User: The target is profilin from Mesangiospermae, with this sequence: MDWAFVHKIWEKWISSNVGSGQLLKAALLLNFDPNGPSRLISTIAEQEGIKADPTEMCELVSFVKRNKLQTESFFIGQNQYLVTTIHESWFSARCMSTSKPAGEGAILMHTGAFLLIGLYDGSIGSACRAMVSLDQFAWQLSRRND

The starting minibinder is: SEAELVAEERRLSAQLAANQARERVLRRRHDGADGVSQIEINGTLIEIPLLQARSERTQGMIDAIRAQ

Predicted starting complex, target first:
Amino acid sequence: MDWAFVHKIWEKWISSNVGSGQLLKAALLLNFDPNGPSRLISTIAEQEGIKADPTEMCELVSFVKRNKLQTESFFIGQNQYLVTTIHESWFSARCMSTSKPAGEGAILMHTGAFLLIGLYDGSIGSACRAMVSLDQFAWQLSRRND
Amino acid sequence: SEAELVAEERRLSAQLAANQARERVLRRRHDGADGVSQIEINGTLIEIPLLQARSERTQGMIDAIRAQ
């Protein structure tokens, strides 16, 4: 994997998609190998506002690996998210204890060797836009590393 | 090579057709949504715009190959 390439496209994508007033308030890119040992999991890049706990990230990767597709929950930055939609390569989840009127959620995408996570504020309409933004990054990543 | 471009165009065209077929299935399911759970409706509402964005990107790649 060309890490310089990954960081280059990540930084460009973040500047347009993540932050105050953007589609996503935070994003994480984890090194993920569904057949590998958990010690290969690392946070490749993360945006302001998330303090990724290594234990939370290991548990999240374990959740994705065992995905036999029951409704479950997971933690990111000590916030709990309940999985609401499961597809082959992505999951949608909603924050269980949000104080925000329109809510908030998470989209998780499996992109081969990576797990891409985006956090967004708002309703299901915001989830749709977040999903499309994350998919654009995942596509750029997959083209270079084919 | 020209052979590589032809193969890539055929692959992309097959991908586009698959995406469009999946989108049509989801739209019929959404249009007949009476009695369908909110979880299923929400999943469809996320997947349809995703397939639309992927199809637009795939069509753009096909157009670029054909312009060569």

Advisor: All structures and effects here come from a prediction model, not from measurement, and real binding may differ.

User: What does N42->D do in the binder?

Advisor: It is expected to enhance affinity, so it becomes the current lead. Position 42, in the binder's second helix, rests against target I124 with either side chain, and binder E47 gains packing against target H87. Aspartate adds a negative charge with little change in shape, but no new charge pairing appears to explain the gain.

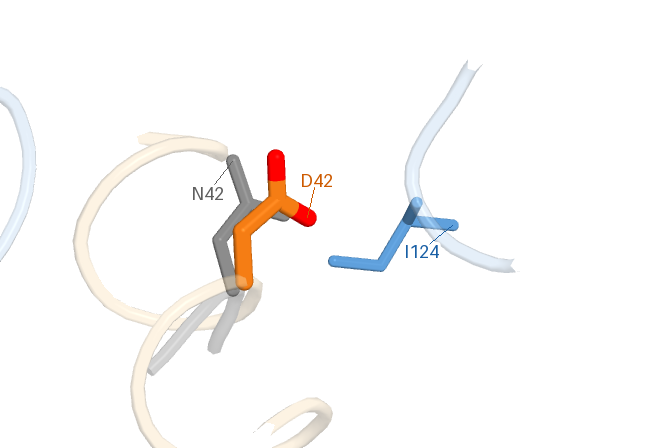
N42->D beside target I124, with the old side chain gray, the new one orange and target residues blue. Each close-up shows one of several predicted models, with close polar atoms joined by dashes; a bond that most other predictions lack is treated as absent in the text.

User: What about the step E47->N/A53->F?

Advisor: The pair is expected to reduce affinity and is dropped. Binder N47 still lies against target H87 and W90 but lacks the glutamate's hydrogen bond to H87. The bulkier F53 reaches target Q136 as well as V132, while binder L45 loses contact with target I124. Either edit could be responsible.

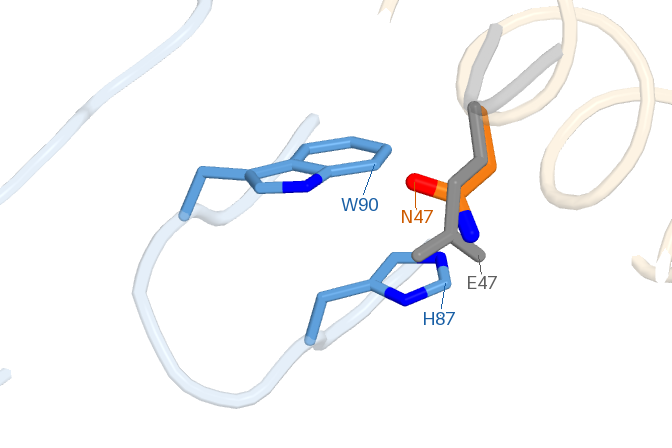
E47->N with target H87 and W90.

User: How does R57->Y fare?

Advisor: It is expected to reduce affinity sharply. Binder R57, on the second helix, forms a salt bridge with target D135, hydrogen-bonds to Q136 and lies against W139. Tyrosine touches Q136 and W139 but makes neither polar interaction, which suggests that a ring cannot replace the long, positively charged side chain.

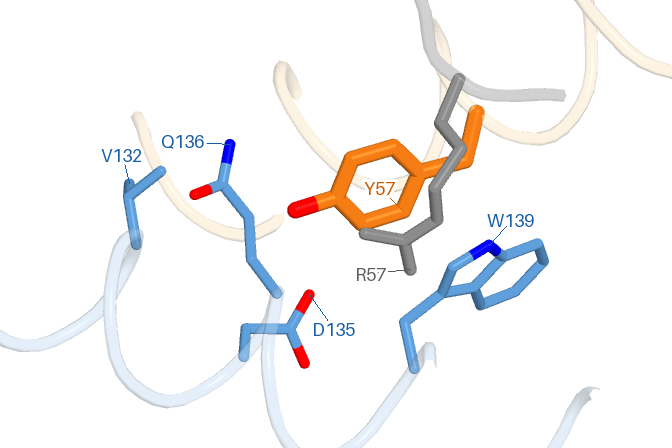
R57->Y with target V132, D135, Q136 and W139.

User: And L45->A?

Advisor: Predicted affinity falls, so the leucine stays. Binder L45 sits against target I124, whereas alanine only grazes I124 and C128. The short side chain probably leaves this hydrophobic patch less well covered.

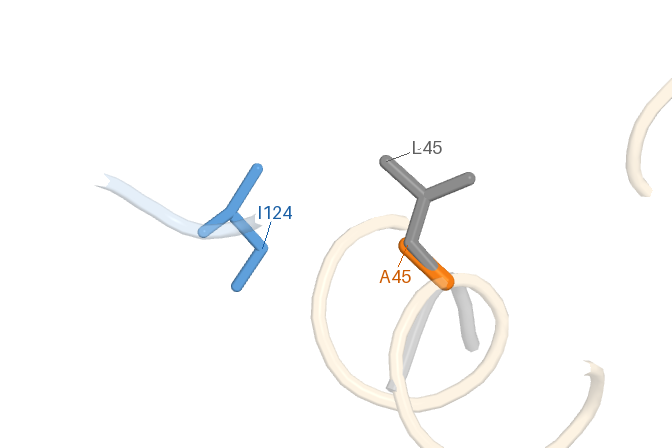
L45->A near target I124.

User: What happens with R57->A?

Advisor: A large reduction in affinity is expected. The model cannot place this binder on the target with confidence, so there are no new contacts to interpret. Alanine, like tyrosine, cannot form a salt bridge with target D135, a plausible reason for both results.

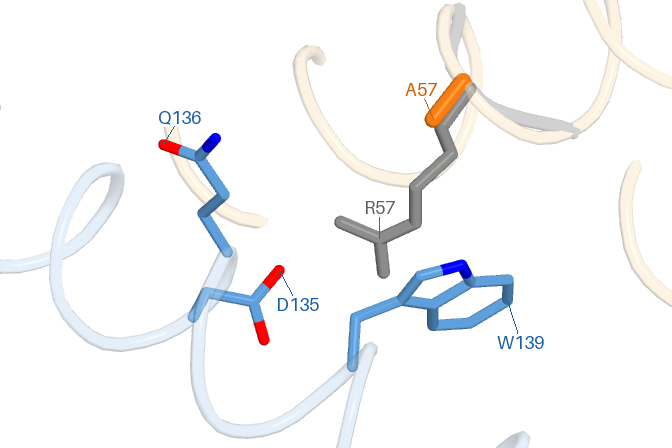
R57->A with target D135, Q136 and W139.

User: What is the effect of I46->V?

Advisor: This edit is expected to reduce affinity. Binder I46 nestles among target W90, I124, A127 and M131. Valine, one carbon shorter, keeps the other contacts but no longer reaches A127, so it seems to fill this hydrophobic site less completely.

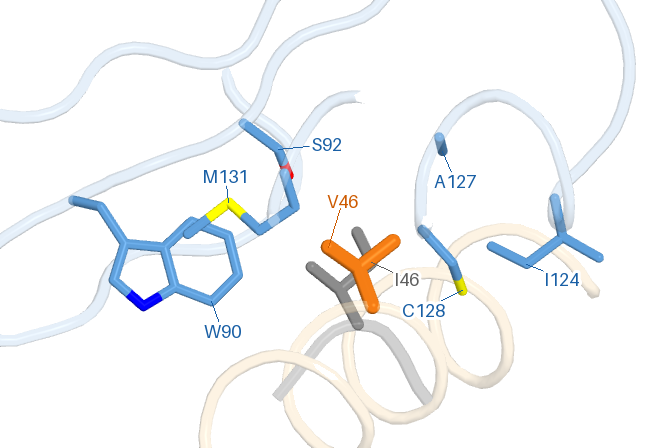
I46->V among target W90, S92, I124, A127, C128 and M131.

User: How about L50->W?

Advisor: The model expects lower affinity. Tryptophan keeps the leucine's contacts with target W90, M131 and D135 and even adds a hydrogen bond to D135. However, binder A53 loses touch with target V132, so the large ring may keep the neighboring turn of the helix from seating closely.

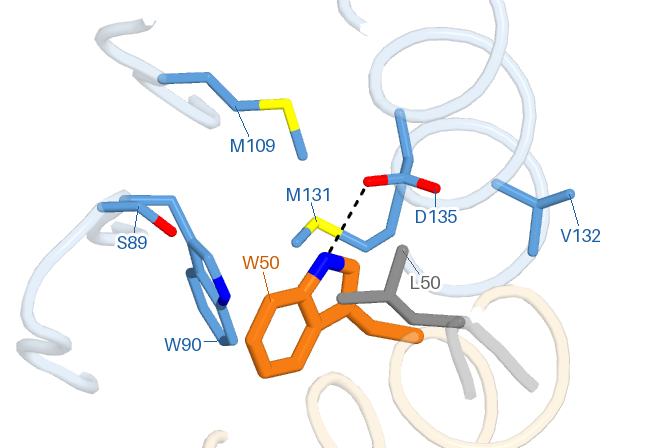
L50->W with target S89, W90, M109, M131, V132 and D135.

User: What does P49->A do?

Advisor: It is expected to enhance affinity and joins N42->D in the current lead. Both proline and alanine sit against target C128, so the contacts do not explain the difference. Proline lacks the backbone NH needed for helical hydrogen bonding, and alanine may give the second helix a more regular shape.

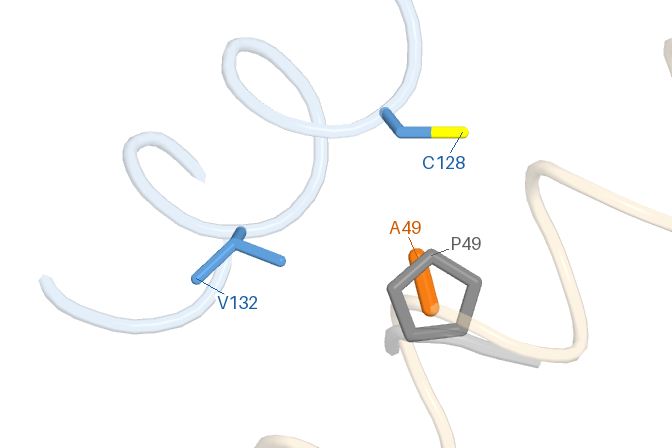
P49->A beside target C128 and V132.

User: And the step T44->I/Q52->R?

Advisor: Together they are expected to enhance affinity, and both enter the current lead. These second-helix positions make no consistent contact with the target before or after. Isoleucine and arginine generally suit a helix somewhat better than the residues they replace, so the benefit could be indirect, but neither edit can be credited alone.

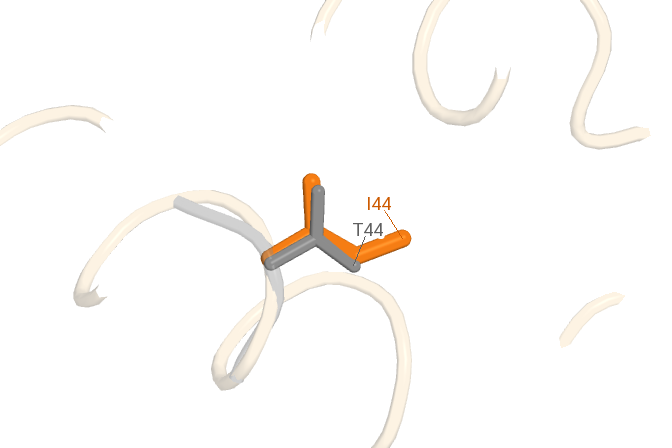
T44->I, with no target residue close enough to be drawn.

User: What comes of D42->N/L45->F?

Advisor: Reduced affinity is expected, and the current lead stands. Both binder positions still touch target I124, and binder E47 picks up contact with target W90, so no lost contact accounts for it. D42->N reverses an earlier favorable edit, which may be part of the cost, and the effect of phenylalanine alone is unknown.

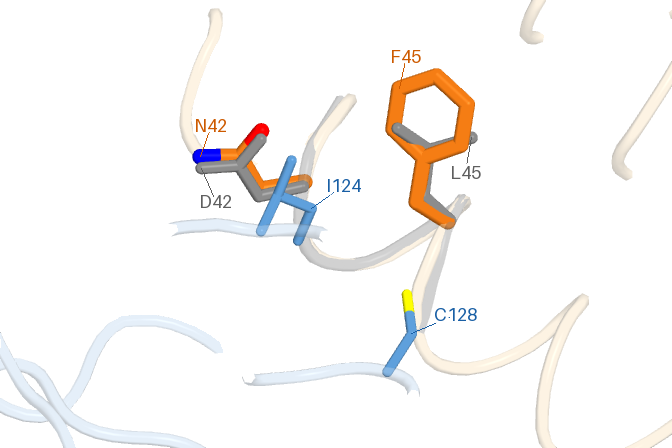
D42->N/L45->F with target I124 and C128.

User: How does E47->L turn out?

Advisor: It is expected to reduce affinity. In the current lead, binder E47 rests against target H87, a loop residue, while leucine contacts target W90 instead. The histidine may prefer an acidic neighbor, an idea that also fits the earlier result with asparagine, though that step included another edit.

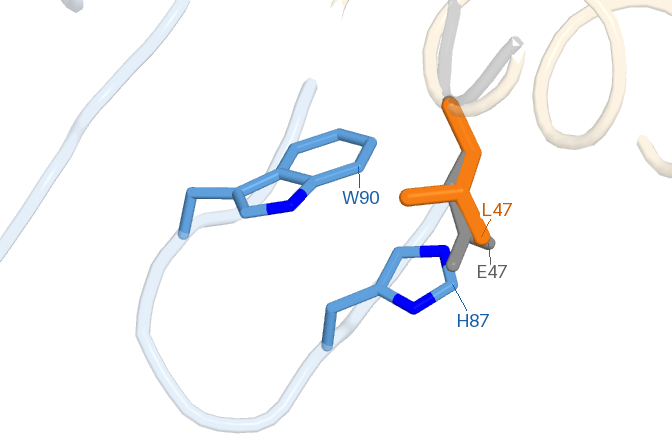
E47->L with target H87 and W90.

User: What about A3->E/A7->P?

Advisor: Predicted affinity is about the same, and the pair is not kept. Both positions lie early in the binder's first helix and have no lasting target contact in either form. Binder E47 gains contact with target W90, without evident benefit.

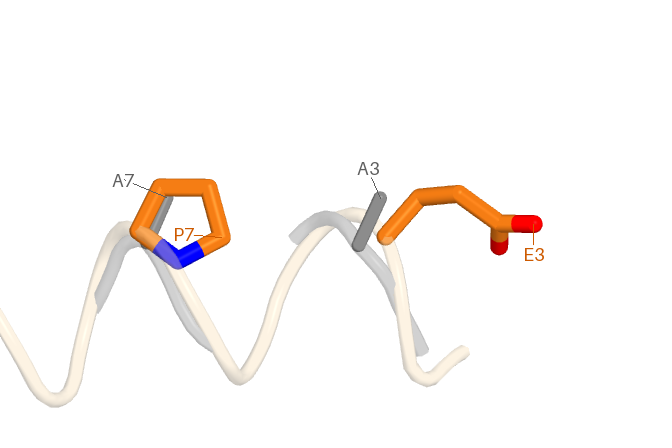
A3->E/A7->P, with no target residue near enough to show.

User: And E9->Y?

Advisor: No real change in affinity is expected, so E9 stays. Neither the acidic nor the aromatic side chain engages the target from this spot on the first helix.

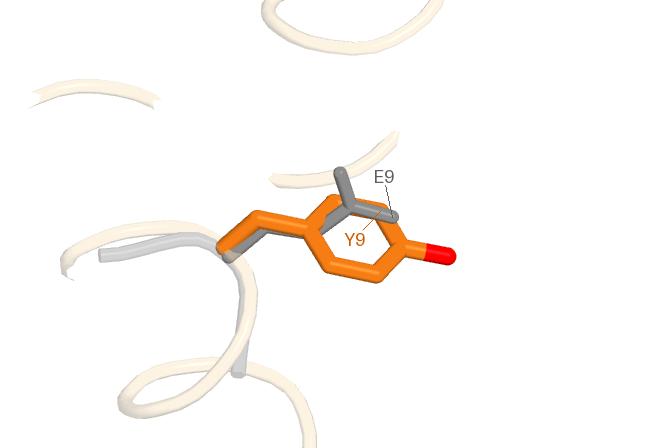
E9->Y, with no target residue in drawing range.

User: What does A49->G do?

Advisor: This step is expected to reduce affinity. Binder A49 sits against target C128, but glycine merely brushes V132. Binder I46 gains contact with target C128 and E47 with W90, while L45 loses target I124. Glycine, like proline, is a poor helix former, so alanine's advantage over both may lie in the backbone.

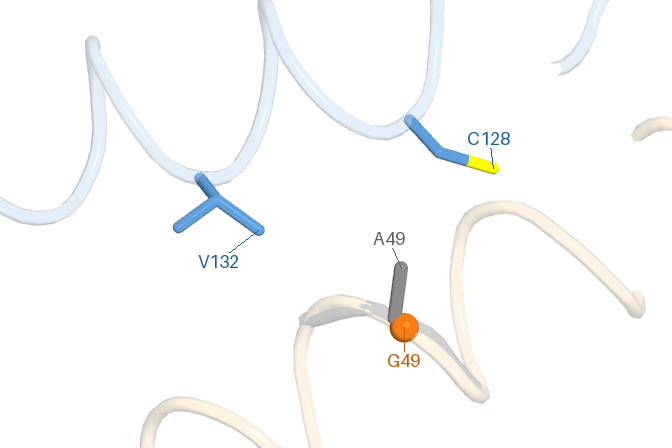
A49->G near target C128 and V132.

User: How does M61->L compare?

Advisor: Affinity is expected to stay much the same. Toward the end of the second helix, binder M61 only skims target W139, whereas leucine settles against it, and binder R57 gains a hydrogen bond to target Q136. These added contacts bring no clear advantage, so M61 remains.

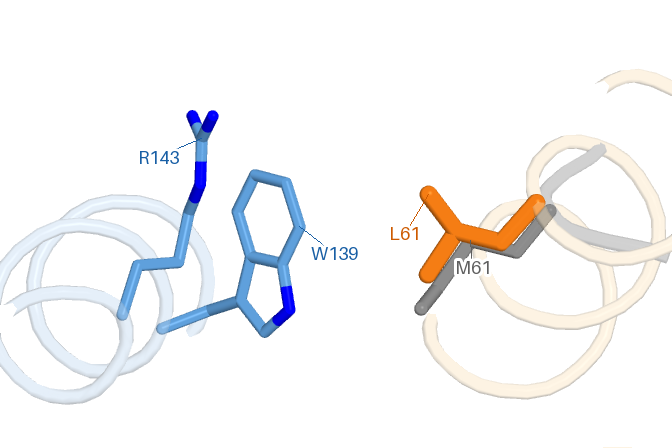
M61->L with target W139 and R143.

User: What about G35->N?

Advisor: It leaves predicted affinity essentially unchanged and is not carried forward. Position 35 is in the loop between the binder's helices, where neither residue holds a contact with the target. Binder E47 again touches target W90.

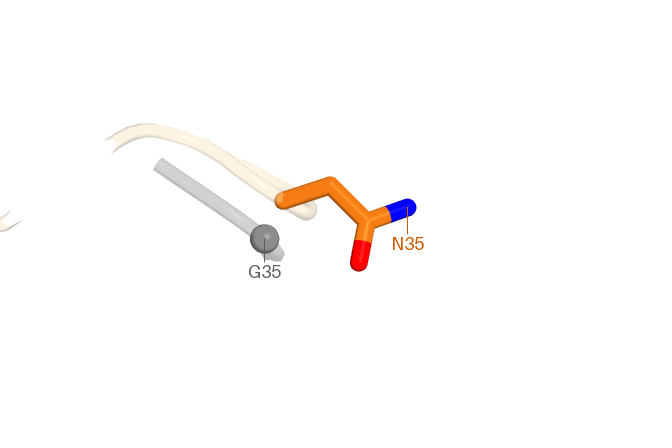
G35->N, with no target residue close enough to show.

User: And V25->D?

Advisor: Little difference in affinity is expected, so the valine is retained. This first-helix position stays out of the interface whether hydrophobic or charged. The contact between binder E47 and target W90 appears here too.

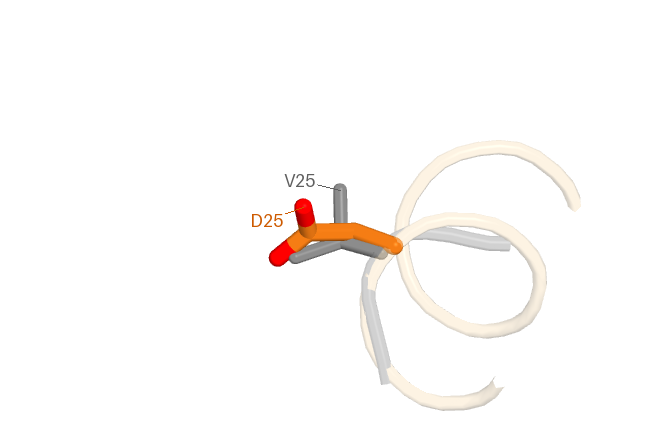
V25->D, with no target residue near enough to be drawn.

User: What does G60->A do?

Advisor: It is expected to leave affinity about level, and the current lead is unchanged. Neither residue engages the target from this part of the second helix. Binder E47 once more touches target W90, a contact that recurs with unrelated edits and does not seem to track the outcome.

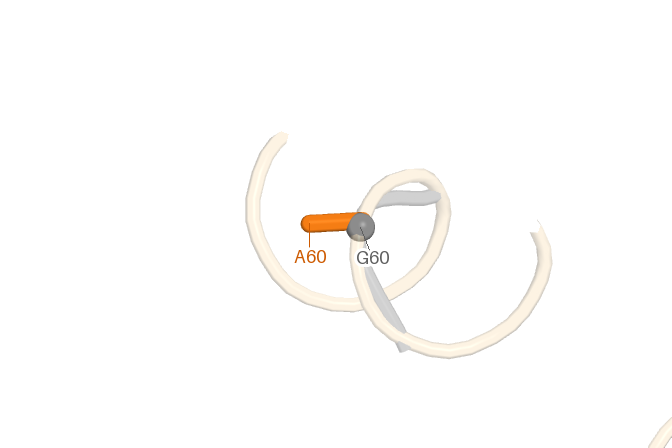
G60->A, with no target residue within drawing range.

User: Which design is best overall?

Advisor: The one carrying N42->D/T44->I/P49->A/Q52->R. It is expected to enhance affinity greatly over the start, and its interface is modelled with confidence.

Its sequence is: SEAELVAEERRLSAQLAANQARERVLRRRHDGADGVSQIEIDGILIEIALLRARSERTQGMIDAIRAQ

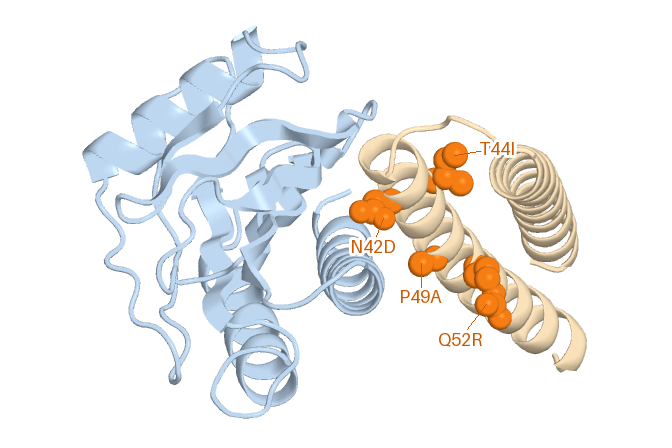
The whole final complex, with the target pale blue, the binder pale orange and side chains that differ from the start as orange spheres.

User: What does this target want from a binder?

Advisor: The predictions favor a helix laid along the target's helical stretch from I124 to W139, also reaching W90 on a strand and H87 in a loop, with binder I39 touching target T84. Binder R57 is the most sensitive position tested. It pairs with target D135 and lies against W139, and both tyrosine and alanine bring large predicted losses. Binder R54 also forms a salt bridge with D135, though it is not varied.

The hydrophobic center appears to need closely fitted aliphatic side chains: binder L45 against target I124, I46 among target W90, I124, A127 and M131, and L50 against W90 and M131. Shortening 45 or 46, or enlarging 50 to tryptophan, lowers predicted affinity. Alanine is favored at binder 49, facing target C128, where proline and glycine are best avoided. Binder A53 rests on target V132, and the evidence against phenylalanine there comes only from a paired edit.

At the edges, the predictions prefer aspartate to asparagine at binder 42 and glutamate to leucine at 47. They also favor binder I44 and R52 as a pair, despite their lack of direct contact, while the edits tried in the first helix and loop make little difference.